Q: The target is the CRISPR-associated endoribonuclease Cas2 from an unclassified Spirochaetota bacterium.

Target sequence: MNTWLILYDIRNNKRLRRIAKLMERYGVRVQKSVFEIMCSEKTLEKIRYKSKAILEEEDSLIIIRLCAKCWQKKIQHGVKTDGIGEYKQYIVL

Starting minibinder: SKRRRRKLFEELEKLIEEVGKAKSEKEFQETLEEIREVLREMEEVFARDREVQKYLRLFLILVRELMAQGFEKSEEAGALFQMLEELRAAA

Predicted starting complex, target first:
């Protein structure tokens, strides 16, 4: 179970509404074009797949795993201290 | 120019570190505004790079969200580093 931040820039109103309706099934809108979703990685994969079926080439969508500990480590040790074995937690569509 | 691009990425990285160390709402908001200004300049410098433009727009959306959420929401500020890394890879 993880917290995911979803950001998107959809260039067509019909597709925008479809993406928003999809995200509303799984999470909470925090701003225009920004959602927060708490779900498993398996559920996130379903959301990613359904999003991909809606998006066109001019659209963009990124999914970022929120991790307070990872953020705190980067502040303390600098940007280049990602640690071997830490998973990059973002997906760009 | 390559020198201009390198300086913008260096400044952006410095500002992201600064926002993570912010100790007040005022400092948090001021640093985010500086990040926004650098991103706007990068939009001009990378005007012909469609892929970079997509990441810059997403980056600006994140900055706007952080400004609206405020200083107490440090978890989302961590996404700034992820966005920086993606932007660097695209450029």
């Amino acid at each position: 179970m993880n917290t995911w931040l979803i950001l998107y820039d959809i260039r067509n109103n019909k597709r925008l509404r479809r993406i928003a309706k999809l995200m509303e099934r799984y999470g909470v809108r925090v701003q225009k074009s920004v959602f927060e979703i708490m779900c498993s990685e398996k559920t996130l994969e379903k959301i990613r797949y359904k999003s991909k079926a809606i998006l066109e080439e001019e659209d963009s969508l990124i999914i970022i795993r929120l991790c307070a500990k990872c953020w705190q480590k980067k502040i303390q040790h600098g940007v280049k201290t990602d640690g071997i074995g830490e998973y990059k937690q973002y997906i760009v569509l | 120019s390559k020198r201009r691009r390198r300086k913008l990425f260096e400044e952006l990285e410095k500002l992201i570190e600064e926002v993570g160390k912010a100790k007040s709402e005022k400092e948090f908001q001021e640093t985010l505004e500086e990040i926004r200004e650098v991103l706007r300049e990068m939009e001009e410098v990378f005007a012909r790079d469609r892929e970079v433009q997509k990441y810059l727009r997403l980056f600006l959306i994140l900055v706007r969200e952080l400004m609206a959420q405020g200083f107490e929401k440090s978890e989302e500020a961590g996404a700034l580093f992820q966005m920086l890394e993606e932007l660097r890879a695209a450029a």

All structures and binding effects here are computed predictions, not experimental measurements.

Is the binder's Glu65→Phe variant worse at binding than the starting design?

A: No, it is predicted to bind better, and it becomes the working design. Glu65, on helix 3, lies against the target's Val30, Gln31 and Val34. Phe keeps those contacts, reaches Leu5 and makes a backbone hydrogen bond to Gln31, which binder Arg64 now also bonds to. An aromatic ring probably suits this largely nonpolar patch better than a carboxylate does.

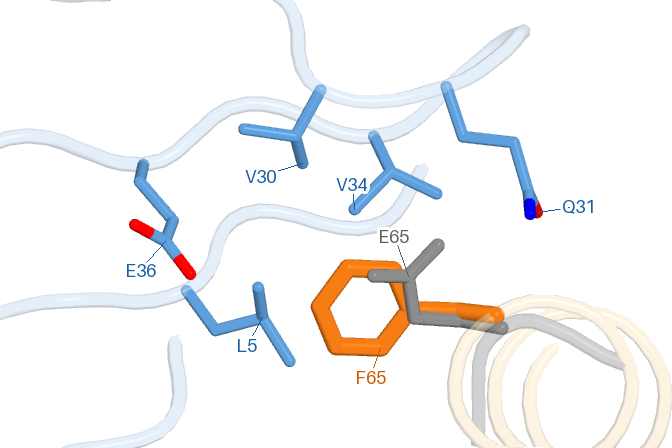
Glu65→Phe, with the old side chain in gray, the new one in orange, and target Leu5, Val30, Gln31, Val34 and Glu36 in blue. Here and below, any dashes link polar atoms that lie close in one sampled model; the discussion ignores those that don't recur across predictions.

Q: Suppose Phe65→Val were introduced. What would happen to binding?

A: It is predicted to weaken greatly, so Phe stays. Val still touches the target's Gln31 and Val34 but loses Leu5, Val30 and the backbone bond. Farther away, binder Glu86 loses a hydrogen bond to target Tyr90. Shorter reach may contribute, though the contacts alone do not establish why the drop is so large.

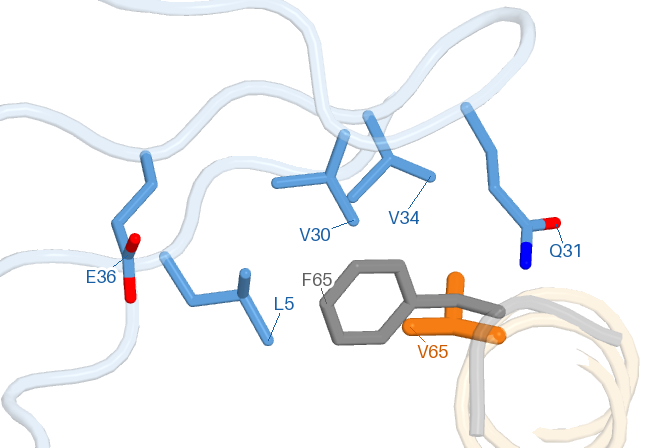
Phe65→Val near target Leu5, Val30, Gln31 and Val34.

Q: Does Arg64→Glu make the association less stable?

A: No, predicted stability is about the same, and Arg is retained. Arg64 hydrogen-bonds to the target's Gln31 and the backbone of Lys32, whereas Glu only grazes Gln31. Those bonds seem to add little, perhaps because water can satisfy the same groups.

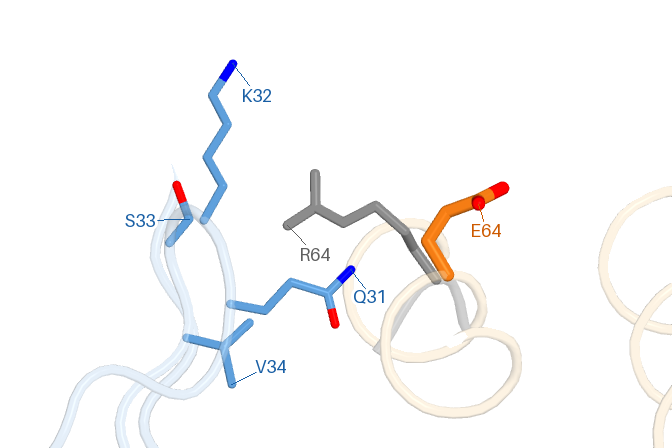
Arg64→Glu near target Gln31 and Lys32.

Q: Should Leu58→Val be considered a gain-of-binding variant?

A: No, it loses binding in the prediction and is dropped. From helix 3, Leu58 rests on the target's strands at Leu7, Tyr8, Ser60 and Ile62. Val keeps only Leu7 and Ile62. It is still hydrophobic, but probably too short to fill the site.

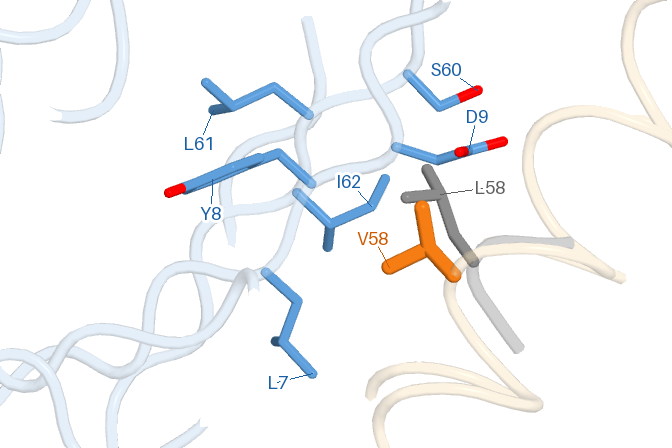
Leu58→Val near target Leu7, Tyr8, Ser60 and Ile62.

Q: Is the Glu75→Met variant a poorer binder than the working design?

A: Yes, it is predicted to be poorer, so Glu stays. Glu75, on helix 4, sits against target Ala68, while Met finds no lasting partner. Binder Gln82 also loses its hydrogen bond to the backbone of target Arg65. Extra hydrophobicity apparently offers no advantage here.

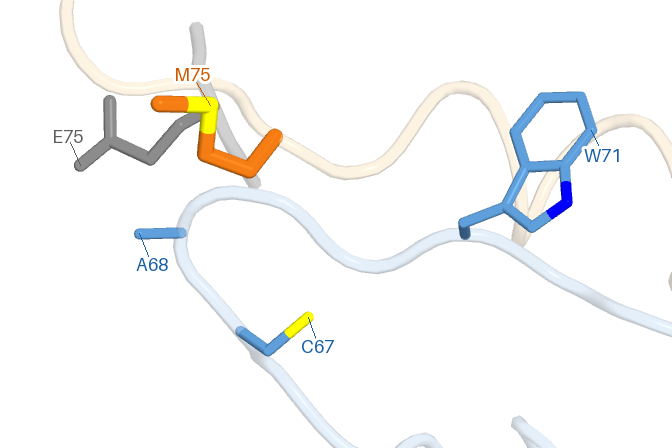
Glu75→Met near target Cys67, Ala68 and Trp71.

Q: What would happen with Gln82→Gly?

A: Binding would probably weaken, according to the model, so Gln is kept. Gln82 bonds to the backbone of target Arg65 and leans on Tyr90, and Gly does neither. Binder Phe81 also loses touch with target Lys74. Besides removing contacts, a flexible glycine may loosen helix 4.

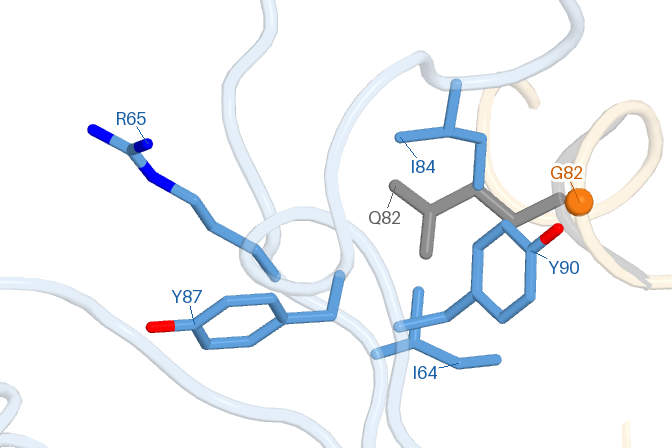
Gln82→Gly near target Ile64, Arg65 and Tyr90.

Q: Does Arg57→Trp destabilize the complex?

A: Yes, the predicted association is far less stable, and Arg remains. Arg57 sits close to the target's Arg11, a like charge. Trp removes that pairing and lies against Asp9, but the binder shifts on the target and its Phe81 leaves target Lys74. A bulky ring may fit poorly at this charged spot, where Arg could complement Asp9.

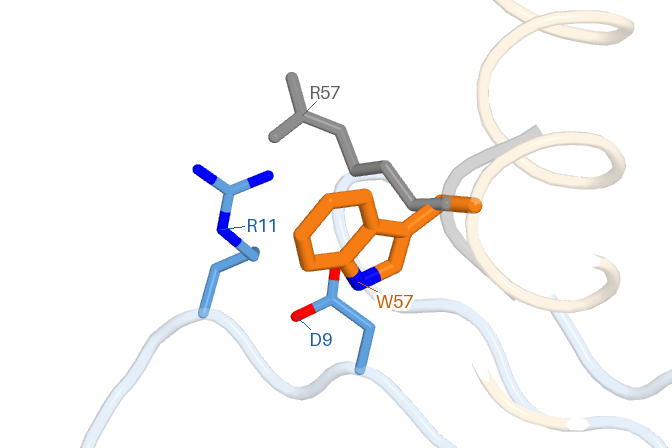
Arg57→Trp near target Asp9 and Arg11.

Q: Does Ser74→Arg count as a gain of binding?

A: No, the predicted loss is large, and Ser stays. Ser74, on helix 4, has no persistent contact with the target, yet with Arg there the binder cannot be placed reliably. The contacts do not explain this result.

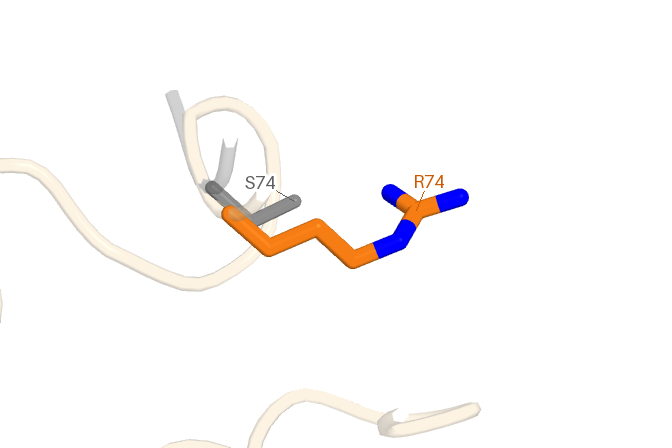
Ser74→Arg overlaid on the earlier design's pose, with no target residue near enough to show.

Q: Is the Gly78→Asn variant worse at binding?

A: No, it is predicted to be equivalent and is not adopted. Gly78, on helix 4, only brushes target Trp71. Asn settles against that ring and hydrogen-bonds to the backbone of Cys67, while binder Phe81 loses target Lys74. The gains and the loss may cancel.

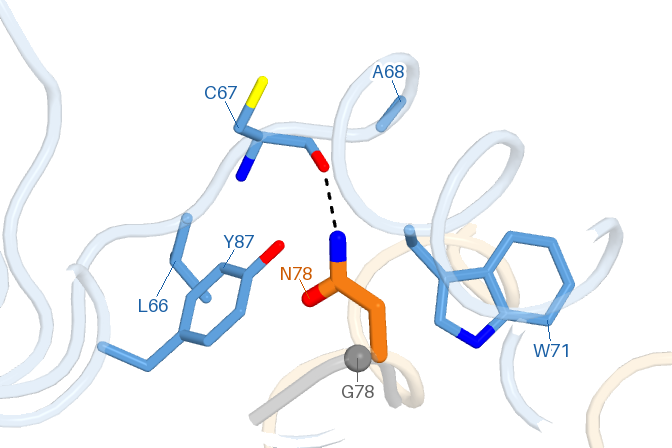
Gly78→Asn near target Cys67 and Trp71.

Q: Suppose Gly78→Glu were introduced instead. How would binding respond?

A: Little change is expected, so the working design stands. Glu contacts the target's Leu66, Cys67 and Trp71 and bonds to the backbone at Cys67 and Trp71. Binder Glu86 loses its bond to target Tyr90. The cost of partly burying a charge may offset the new contacts.

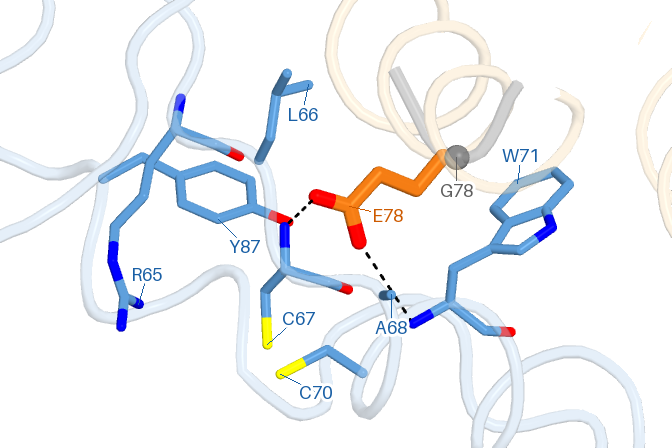
Gly78→Glu near target Leu66, Cys67 and Trp71.

Q: Does Gly78→Ser make the association less stable?

A: No, it is predicted to become more stable, and Ser78 joins Phe65 in the working design. Ser turns glycine's glancing touch on target Trp71 into proper packing. Asn and Glu also reach that ring, so contact alone is not the explanation. Ser may fill the gap with less polar bulk to accommodate.

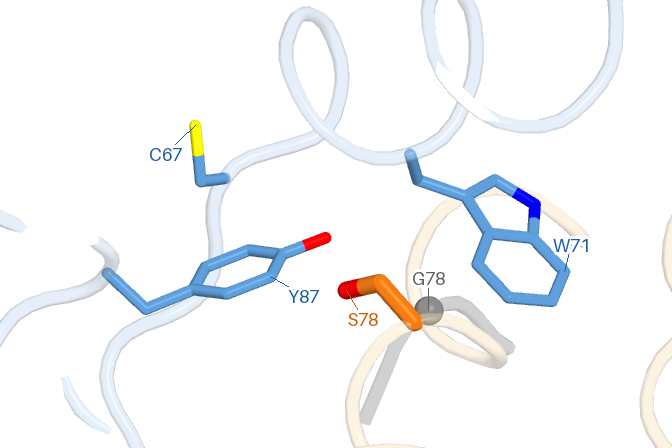
Gly78→Ser near target Cys67, Trp71 and Tyr87.

Q: With Ser78 in place, should Phe65→Val be considered a gain-of-binding variant?

A: No, it is neutral in the prediction, and Phe is retained. Val again gives up the target's Leu5, Val30 and the backbone bond to Gln31. This time binder Lys21 gains contact with target Ile75, and binder Leu80 with target Trp71, which may compensate. The earlier large penalty is therefore no fixed property of Val here.

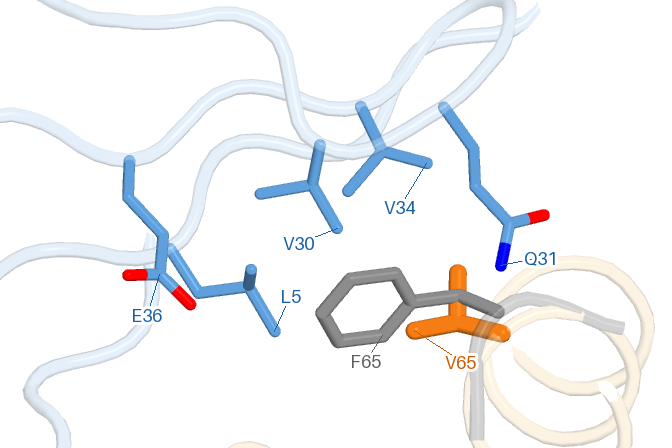
Phe65→Val in the Ser78 design, near target Leu5, Val30, Gln31 and Val34.

Q: Is the Leu62→Asp variant worse at binding than the working design?

A: Yes, it is predicted to be much worse and is discarded. Binder Leu62, on helix 3, rests on target Leu7. With Asp, no dependable bound arrangement emerges. Pressing a charge against a hydrocarbon side chain is probably too costly.

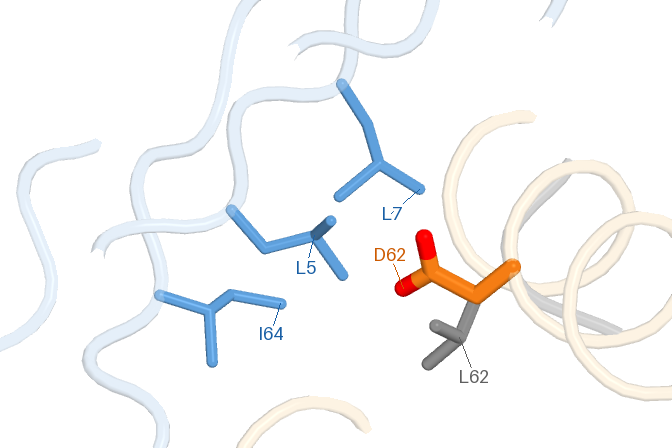
Leu62→Asp overlaid on the earlier design's pose, near target Leu5, Leu7 and Ile64.

Q: Suppose Glu75→Met were made in the Ser78 design. What would happen?

A: Binding is again expected to weaken, so Glu stays. Met trades target Ala68 for Trp71, while binder Phe81 loses its own contact with Trp71. The contacts differ from the earlier Met design, but both give up Ala68, suggesting that Glu sits better at this position.

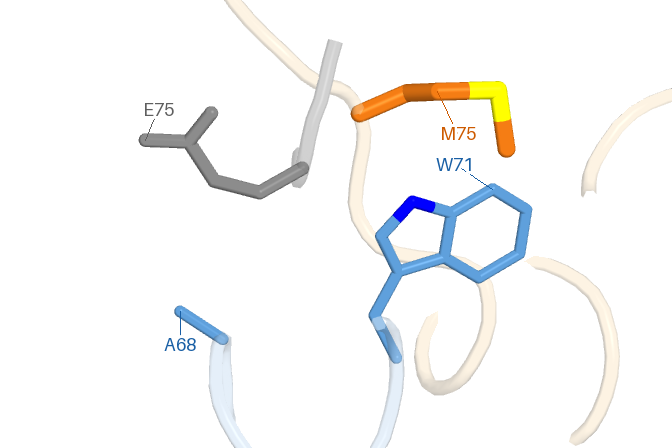
Glu75→Met in the Ser78 design, near target Ala68 and Trp71.

Q: Does Leu62→Ala make the complex less stable?

A: Yes, predicted stability falls, though less than with Asp, and Leu is kept. Ala hardly reaches target Leu7, and a new contact between binder Met83 and target Ile64 does not make up for it. Together, the two variants suggest that this position needs both size and nonpolar character.

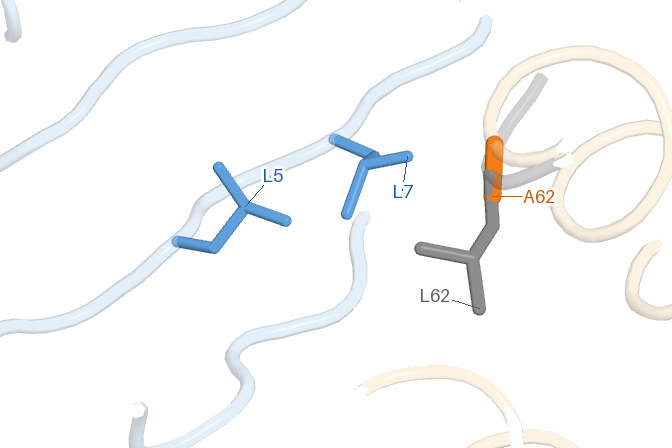
Leu62→Ala near target Leu5 and Leu7.

Q: Is Glu51→Lys a gain-of-binding variant?

A: No, predicted binding is unchanged, and the substitution is not carried forward. Neither side chain holds a contact with the target from this part of helix 3, which probably explains why reversing the charge matters little. Binder Glu13 and Glu17 gain contacts with target Val79, to no evident benefit.

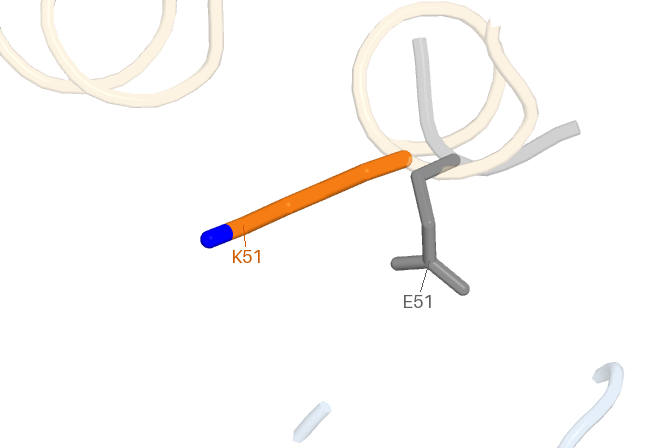
Glu51→Lys, with no target residue near enough to show.

Q: Is the Glu86→Ala variant a weaker binder?

A: No, it is predicted to be stronger, and Ala86 enters the working design. Glu86, on helix 4, lies against the target's Ile62, Tyr90 and Val92, while Ala touches only Tyr90. Binder Gln82 gains packing and a hydrogen bond to the backbone at target Gln89, and binder Lys21 meets target Ile75. Removing a charge from nonpolar surroundings probably helps, and Ala also favors a helix.

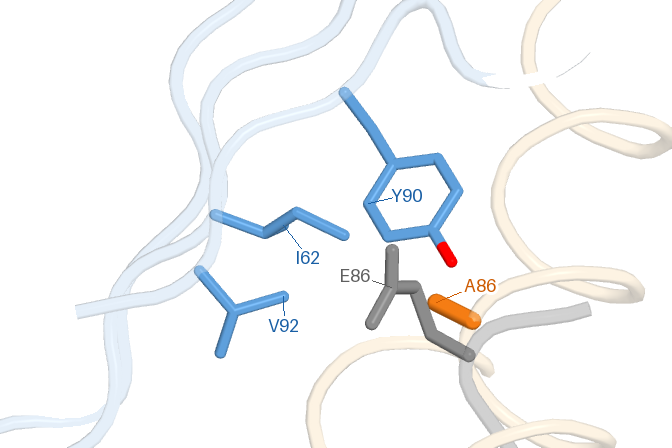
Glu86→Ala near target Ile62, Tyr90 and Val92.

Q: Suppose Ala79→Lys were introduced. What would binding do?

A: It is predicted to weaken sharply, so Ala stays. Ala79, on helix 4, sits on target Ile64. Lys keeps that contact, adds Leu66 and bonds to the backbone of Arg65. However, the binder loses the Gln82 bond to target Gln89 and the Lys21 contact with target Ile75. A long, charged side chain probably crowds this close nonpolar fit.

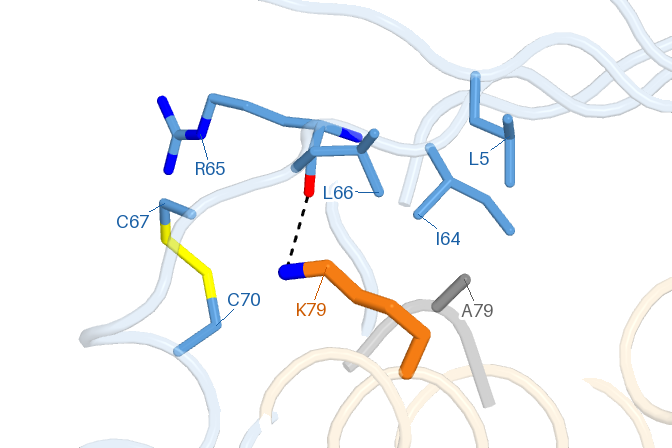
Ala79→Lys near target Ile64, Arg65 and Leu66.

Q: Which design is best overall?

A: The one with Glu65→Phe + Gly78→Ser + Glu86→Ala. It is predicted to bind far better than the starting design, with a confidently modelled interface.

Its sequence is: SKRRRRKLFEELEKLIEEVGKAKSEKEFQETLEEIREVLREMEEVFARDREVQKYLRLFLILVRFLMAQGFEKSEEASALFQMLEALRAAA

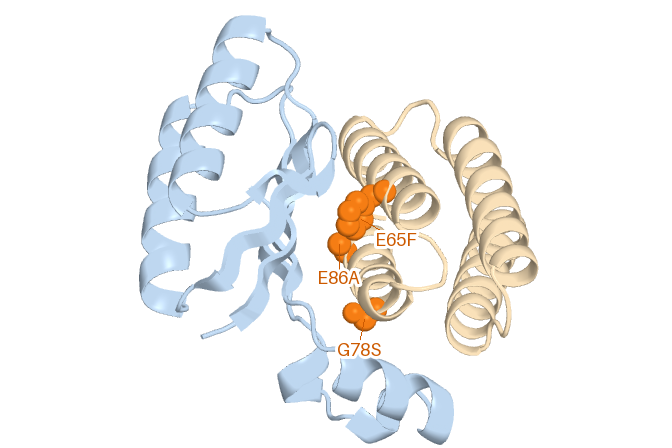
The final complex, with the target pale blue, the binder pale orange and the side chains that differ from the start as orange spheres.

Q: What does this target want from a binder?

A: The predictions favor nonpolar coverage of its strands by helix 3. Binder Leu58 and Leu62 supply this around target Leu7, and shortening either costs predicted binding. Phe at binder position 65 suits the patch around target Leu5, Val30 and Val34 better than Glu, although its advantage over Val depends on the rest of the design.

On helix 4, the predictions favor small side chains at close contacts: Ser78 against target Trp71, Ala79 against Ile64, and Ala86 against Tyr90. Polar residues have their places too, with Gln82 bonding to the target's backbone, Glu75 beside its Ala68, and Arg57 forming a salt bridge with its Asp9 in the final model. Binder positions 51 and 64 tolerate charge reversal.

The predictions disfavor charge at binder positions 62, 79 and 86, as well as Trp at 57, Arg at 74, Met at 75 and Gly at 82. They reward a side chain that matches the available space and polarity more consistently than one that simply adds contacts.